# Side-chain changes in a minibinder against a DUF943 family protein

The target was a DUF943 family protein from Enterobacterales.

Target sequence: MKIIAVYSDGSYADVLVKNFPLTDNSKIKWWQKNIPMMKKRFNVPEPSENGVFHVSFWNFDDGYKPAGKEDLLCFNQMKSEVRCVEKKKLMEVKKNKNGEVSILTDDAYVLSKKSTFIKRE

Starting binder sequence: GLSLRYEDDDGDRYYFYIRRRPDPDDEDRTVYQLYGRKDIKNGRVRWAPEFYESEEAAFAAAEALVRQFTSASFRLVSEEDD

The predicted pose of the binder on its target:
Amino acid sequence: MKIIAVYSDGSYADVLVKNFPLTDNSKIKWWQKNIPMMKKRFNVPEPSENGVFHVSFWNFDDGYKPAGKEDLLCFNQMKSEVRCVEKKKLMEVKKNKNGEVSILTDDAYVLSKKSTFIKRE
Amino acid sequence: GLSLRYEDDDGDRYYFYIRRRPDPDDEDRTVYQLYGRKDIKNGRVRWAPEFYESEEAAFAAAEALVRQFTSASFRLVSEEDD
């Protein structure tokens, strides 16, 4: 598992990764273990004034691709035609205005008072 | 460490820092860790730090990152050792 780059804009961040953990349990464990590193190296998450943040993880196994292809996430900050990635979100970590922290994959998980993520529904 | 600033023909700026460190696997060897970022209108991009076997390799990696980010010509405009 390897982080390639982090694009941030206020309380929103997009993290490009290779060889990301395959299971939801391993994704959640990775996040919990790596929060201090993400903060130190990338200043992510960077909460807004009301404590809200969103951190999305995108598959970068195939690197950047040319613009104009369907189902791509493009980084228009790049002044290159080759500036898009597969629009395949692997995980999103978010904190809402009520202080609730959640992780979204194909399923939803909410951080409990015991500091464990519990599957919603 | 060594601070680098690149500027492209569109006036965009790219910032790098090369930090000399002992190799975690062989403390008698020196490795070079490259940090990089670019500020943009509403945010920034930061590249994950990477280790290189020489200062020259770290320089080449910095240039490769700039070349990946822009089609414009670019140049090193500042080099400061701290």

All structures and effects on binding were computed, and none was tested experimentally.

## Round 1: R46Y

According to the prediction, R46Y made the binder far worse at holding the target. In binder strand 4, R46 had paired its backbone with target V6, rested against target F42 and hydrogen-bonded to that residue's backbone. With tyrosine, no reliable binding arrangement emerged, perhaps because the rigid, bulky ring fitted poorly there. The starting design remained the baseline.

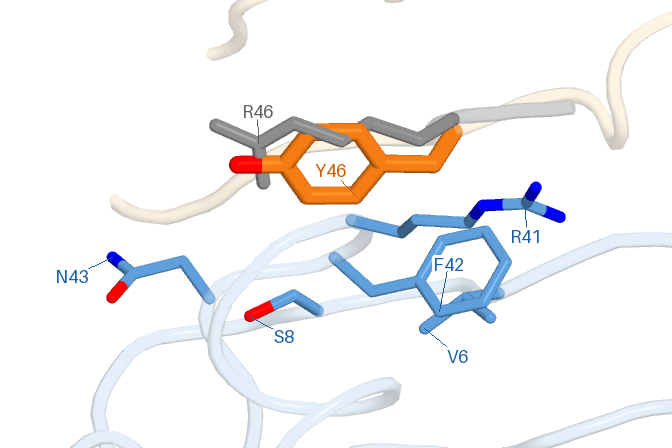
R46Y near target V6, R41 and F42, with the old side chain gray, the new one orange and target residues blue. These views use one predicted model apiece and draw its polar contacts as dashes; only those that persist from model to model count as bonds in the text.

## Round 2: S71D

With S71D in place, the binder was predicted to outbind the baseline. This loop position kept its backbone hydrogen bond to target K79 and gained contact with target S80, while binder P49 lost contact with target R41. A closer fit to the target loop may have outweighed that loss. S71D was carried forward.

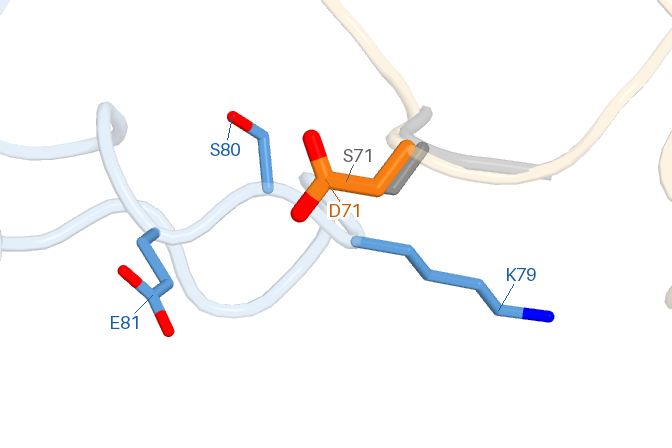
S71D beside target K79, S80 and E81.

## Round 3: F69H

Relative to the baseline, F69H raised computed affinity and was retained. In the binder helix, F69 had lain against target Q77 and M78. Histidine kept the M78 contact and a backbone bond to target K79, and both touched and hydrogen-bonded to target Y7, suggesting that a polar ring suited this site. Elsewhere, binder K38 and R44 gained polar interactions, while binder R46 and A48 lost some contact.

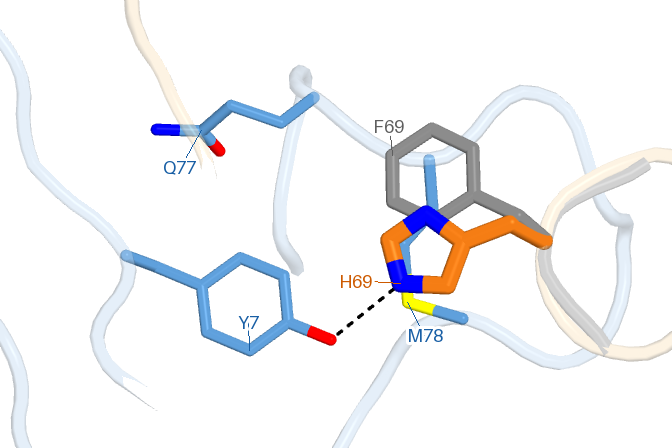
F69H with target Y7, Q77 and M78.

## Round 4: N42I

Introducing N42I gave the target a looser predicted partner. Binder loop residue N42 had only grazed target D9. Isoleucine instead leaned on target N76, and binder R44 lost its side-chain hydrogen bond to target S8. The new contact may have come at the expense of the neighboring strand's fit, and N42 was kept.

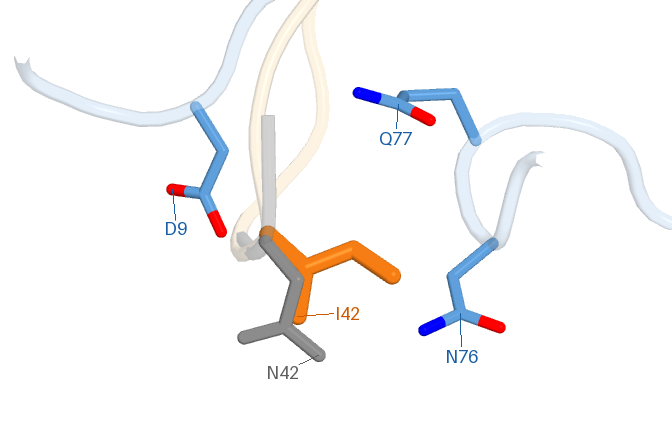
N42I near target D9, N76 and Q77.

## Round 5: A48V

A48V seemed to diminish modeled affinity sharply and was rejected. Both residues contacted target I3 from a binder loop, but only alanine formed a backbone hydrogen bond with target I4. Binder R44 and H69 also lost polar interactions. The branched side chain probably left too little room for the backbones to meet.

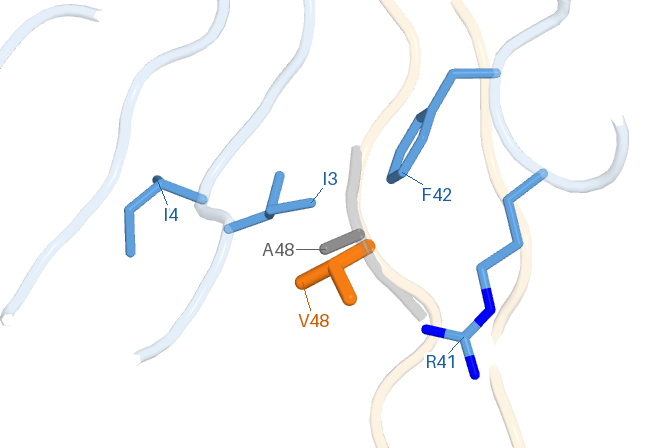
A48V among target I3, I4, R41 and F42.

## Round 6: D12E

The predicted grip of the D12E variant on the target loosened. D12, in binder strand 2, had formed a salt bridge with target K79, whereas glutamate merely lay against that lysine. Because the charge was unchanged, the extra methylene probably misplaced the carboxylate. Aspartate was kept.

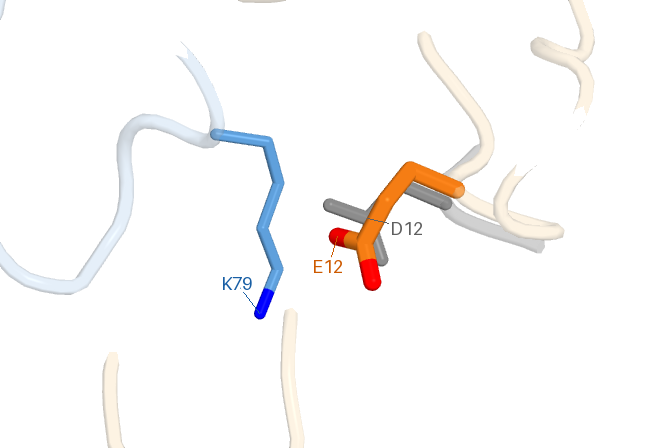
D12E beside target K79.

## Round 7: K38P

The prediction indicated that K38P made the binder much worse at holding the target. K38, in binder strand 3, had hydrogen-bonded to the backbone of target Q77. Proline, which can also distort strands, made no lasting contact, and binder H69 lost its bond to target Y7 and its contact with target M78. New salt bridges from binder D8 and D10 to target K79 did not compensate, and the change was dropped.

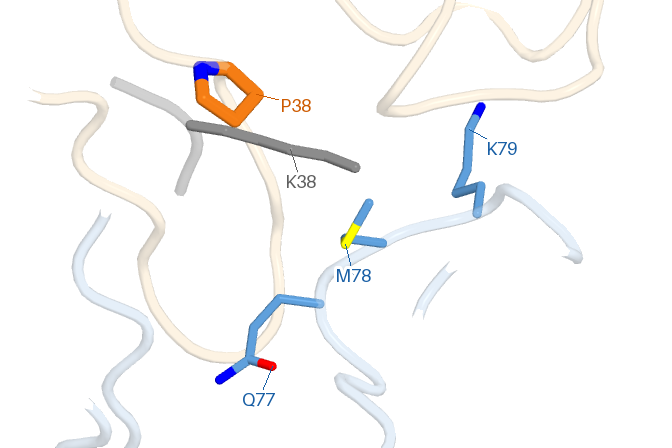
K38P near target Q77, M78 and K79.

## Round 8: R46S

With R46S in place, the binder was expected to fall far short of the baseline. Serine preserved the backbone pairing with target V6 and contact with target F42, although binder R44 lost its salt bridge to target E46. The contacts at position 46 did not explain so large a decline. Arginine stayed.

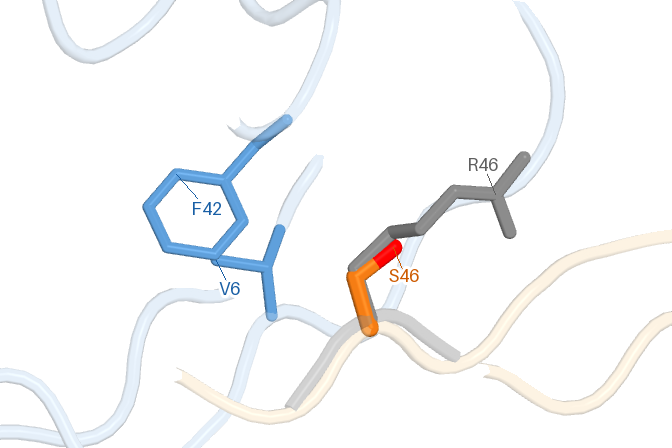
R46S with target V6 and F42.

## Round 9: K38I

Against the baseline, K38I greatly lowered predicted affinity and was discarded. Like proline, isoleucine lost the bond to the target Q77 backbone, while binder D8 and D10 gained salt bridges to target K79. Since isoleucine suits strands well, loss of the lysine's hydrogen bond was the simpler explanation for both results.

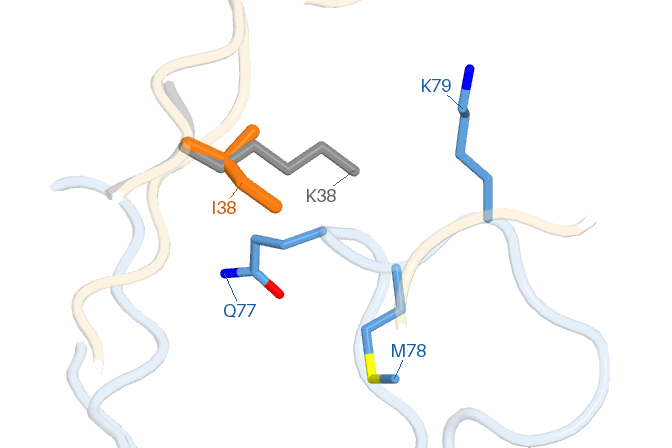
K38I near target Q77, M78 and K79.

## Round 10: R44I

Building R44I into the binder produced a looser partner in the model. From binder strand 4, the arginine side chain had reached target S8, the backbone of target N43 and the carboxylate of target E46. Isoleucine maintained backbone bonding to S8 but could supply none of those polar side-chain interactions, a likely reason for the decline. R44 was retained.

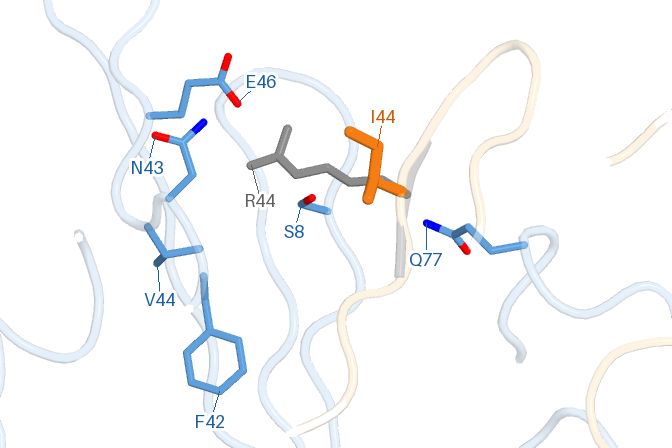
R44I with target S8, N43 and E46.

## Round 11: N42H

N42H appeared to leave computed affinity intact. Histidine, like asparagine, only brushed target D9, suggesting that this binder loop position contributed little directly and tolerated another polar residue. The baseline was unchanged.

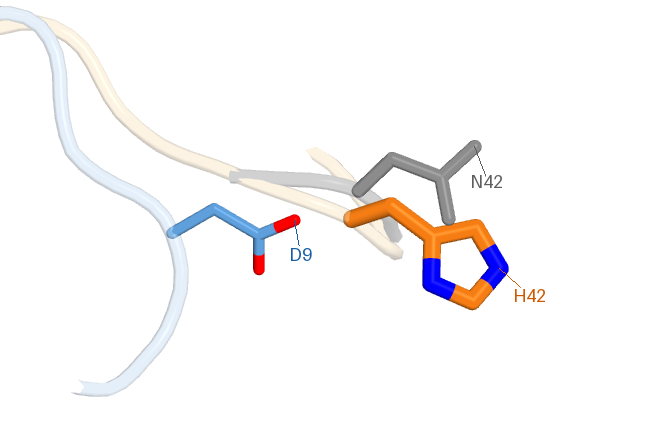
N42H near target D9.

## Round 12: R44K

The modeled grip of the R44K variant neither tightened nor loosened appreciably. Lysine kept the backbone pairing with target S8 and the salt bridge to target E46, but lost the side-chain hydrogen bonds to target S8 and N43. Together with R44I, this suggested that positive charge mattered more than those bonds. The change was not adopted.

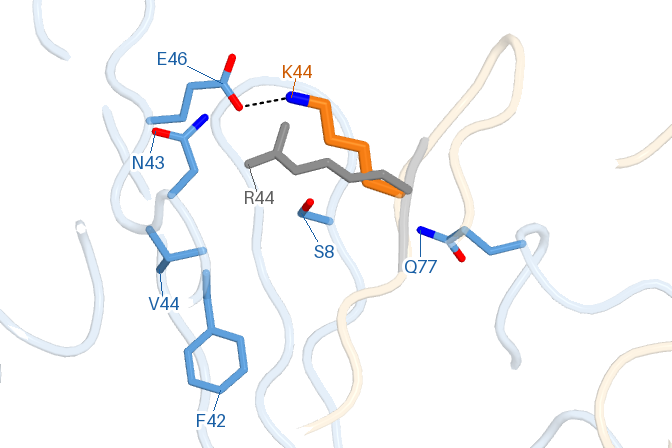
R44K with target S8, N43 and E46.

## Round 13: R46Q

According to the prediction, R46Q made the binder worse at holding the target. Glutamine retained the pairing with target V6 and contact with target F42, and added a hydrogen bond to the F42 backbone. The contacts therefore did not account for the decline, and R46 remained.

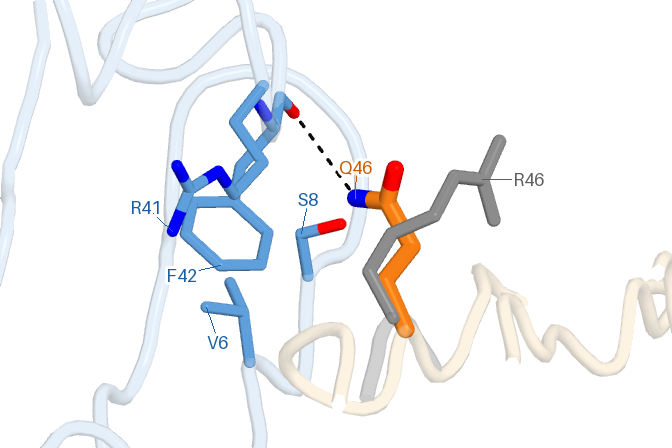
R46Q near target V6, R41 and F42.

## Round 14: Q68L

With Q68L in place, the binder was predicted to outbind the baseline, and the change was carried forward. In the binder helix, glutamine had touched target Y64, whereas leucine reached both Y64 and target M78. Binder R46 and A48 gained interactions with target F42, and binder D10 met target K79. Better hydrophobic packing plausibly outweighed the loss of binder R44's side-chain links to target S8 and E46 and of binder H69's backbone bond to target K79.

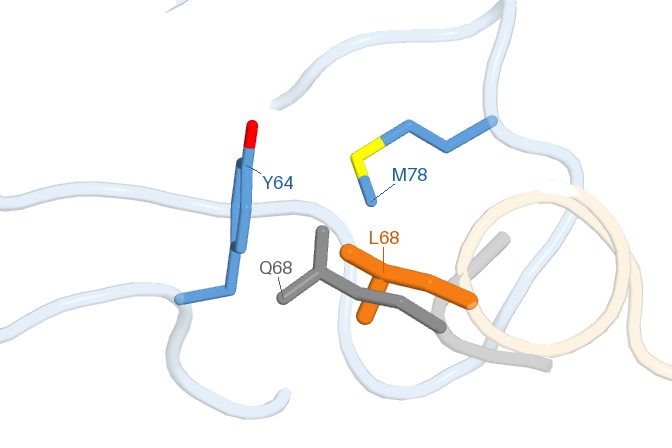
Q68L beside target Y64 and M78.

## Round 15: E50R

Compared with the new baseline, E50R lowered predicted affinity severely and was rejected. E50, in binder strand 5, had formed a salt bridge with target K2. With arginine, the binder could not be placed reliably on the target, consistent with an attraction having become a repulsion.

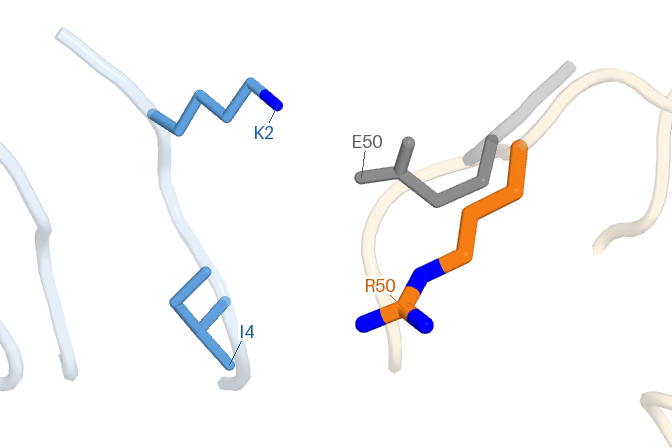
E50R near target K2 and I4.

## Round 16: Y15F

Introducing Y15F left the target with an essentially unchanged partner in the model. Neither residue made persistent target contact from this position in binder strand 2, so the hydroxyl appeared dispensable to the interface. Y15 was kept.

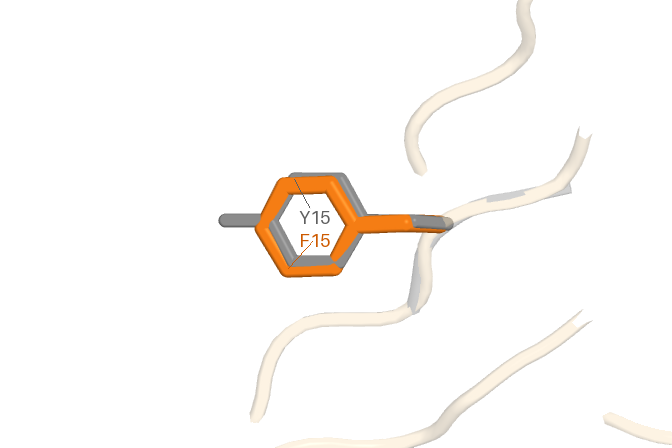
Y15F, with no target residue close enough to be drawn.

## Round 17: R46V

R46V seemed to preserve predicted affinity, and the baseline stood. Valine kept the pairing with target V6 and contact with target F42 but lost the hydrogen bond to the F42 backbone, while binder R44 regained its salt bridge to target E46. A compact, hydrophobic, strand-favoring residue may have fitted where serine, glutamine and bulky tyrosine did not, although those were tried on earlier baselines.

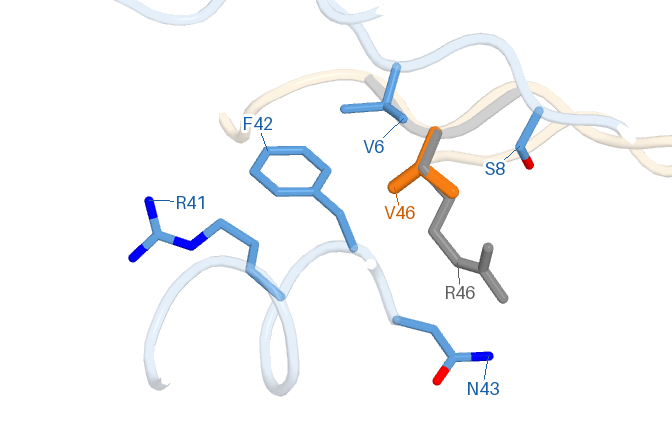
R46V near target V6, R41 and F42.

## Round 18: L68V

The computed grip of the L68V variant loosened, and leucine was retained. Valine still touched target Y64 but no longer reached target M78, and the surrounding contact shifts seen with Q68L were reversed. As glutamine had also missed M78, this helix position appeared to need both hydrophobicity and reach.

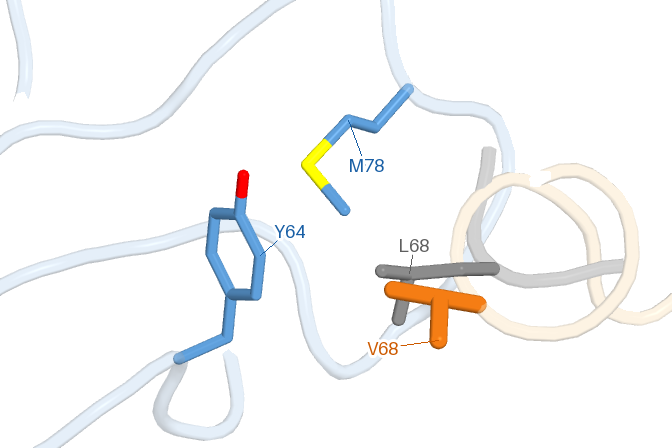
L68V beside target Y64 and M78.

## Final design and target preferences

The best design carried S71D/F69H/Q68L. It was predicted to bind far better than the starting design, with a confidently modeled interface.

Final binder sequence: GLSLRYEDDDGDRYYFYIRRRPDPDDEDRTVYQLYGRKDIKNGRVRWAPEFYESEEAAFAAAEALVRLHTDASFRLVSEEDD

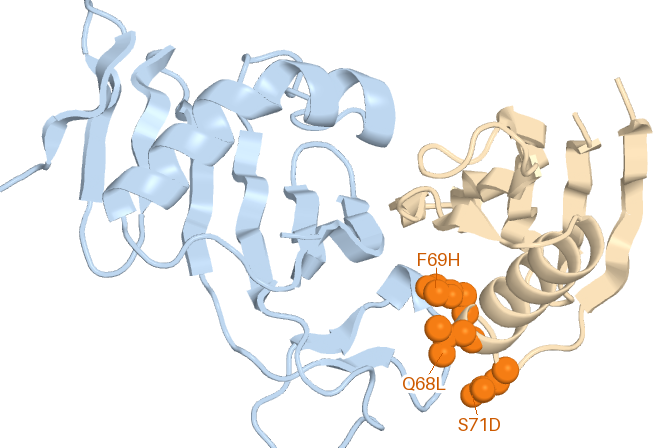
The final complex, with the target pale blue, the binder pale orange and side chains differing from the start as orange spheres.

The predictions favored a binder that paired its backbone with target S8, V6 and I4 through positions 44, 46 and 48. They preferred a positive residue at 44, arginine or valine at 46 against target F42, and a small alanine at 48. On the binder helix, they favored leucine at 68 to span target Y64 and M78, and histidine at 69 to bond with target Y7, followed by a loop aspartate at 71 against target S80.

They also favored keeping the binder's polar anchors: K38 for the target Q77 backbone, the short acid D12 for target K79, and E50 for target K2. The changes they disfavored were removing the lysine at 38, lengthening the acid at 12, reversing the charge at 50, adding bulk at 48, and placing isoleucine at 42 or 44, the shorter valine at 68, or tyrosine, serine or glutamine at 46.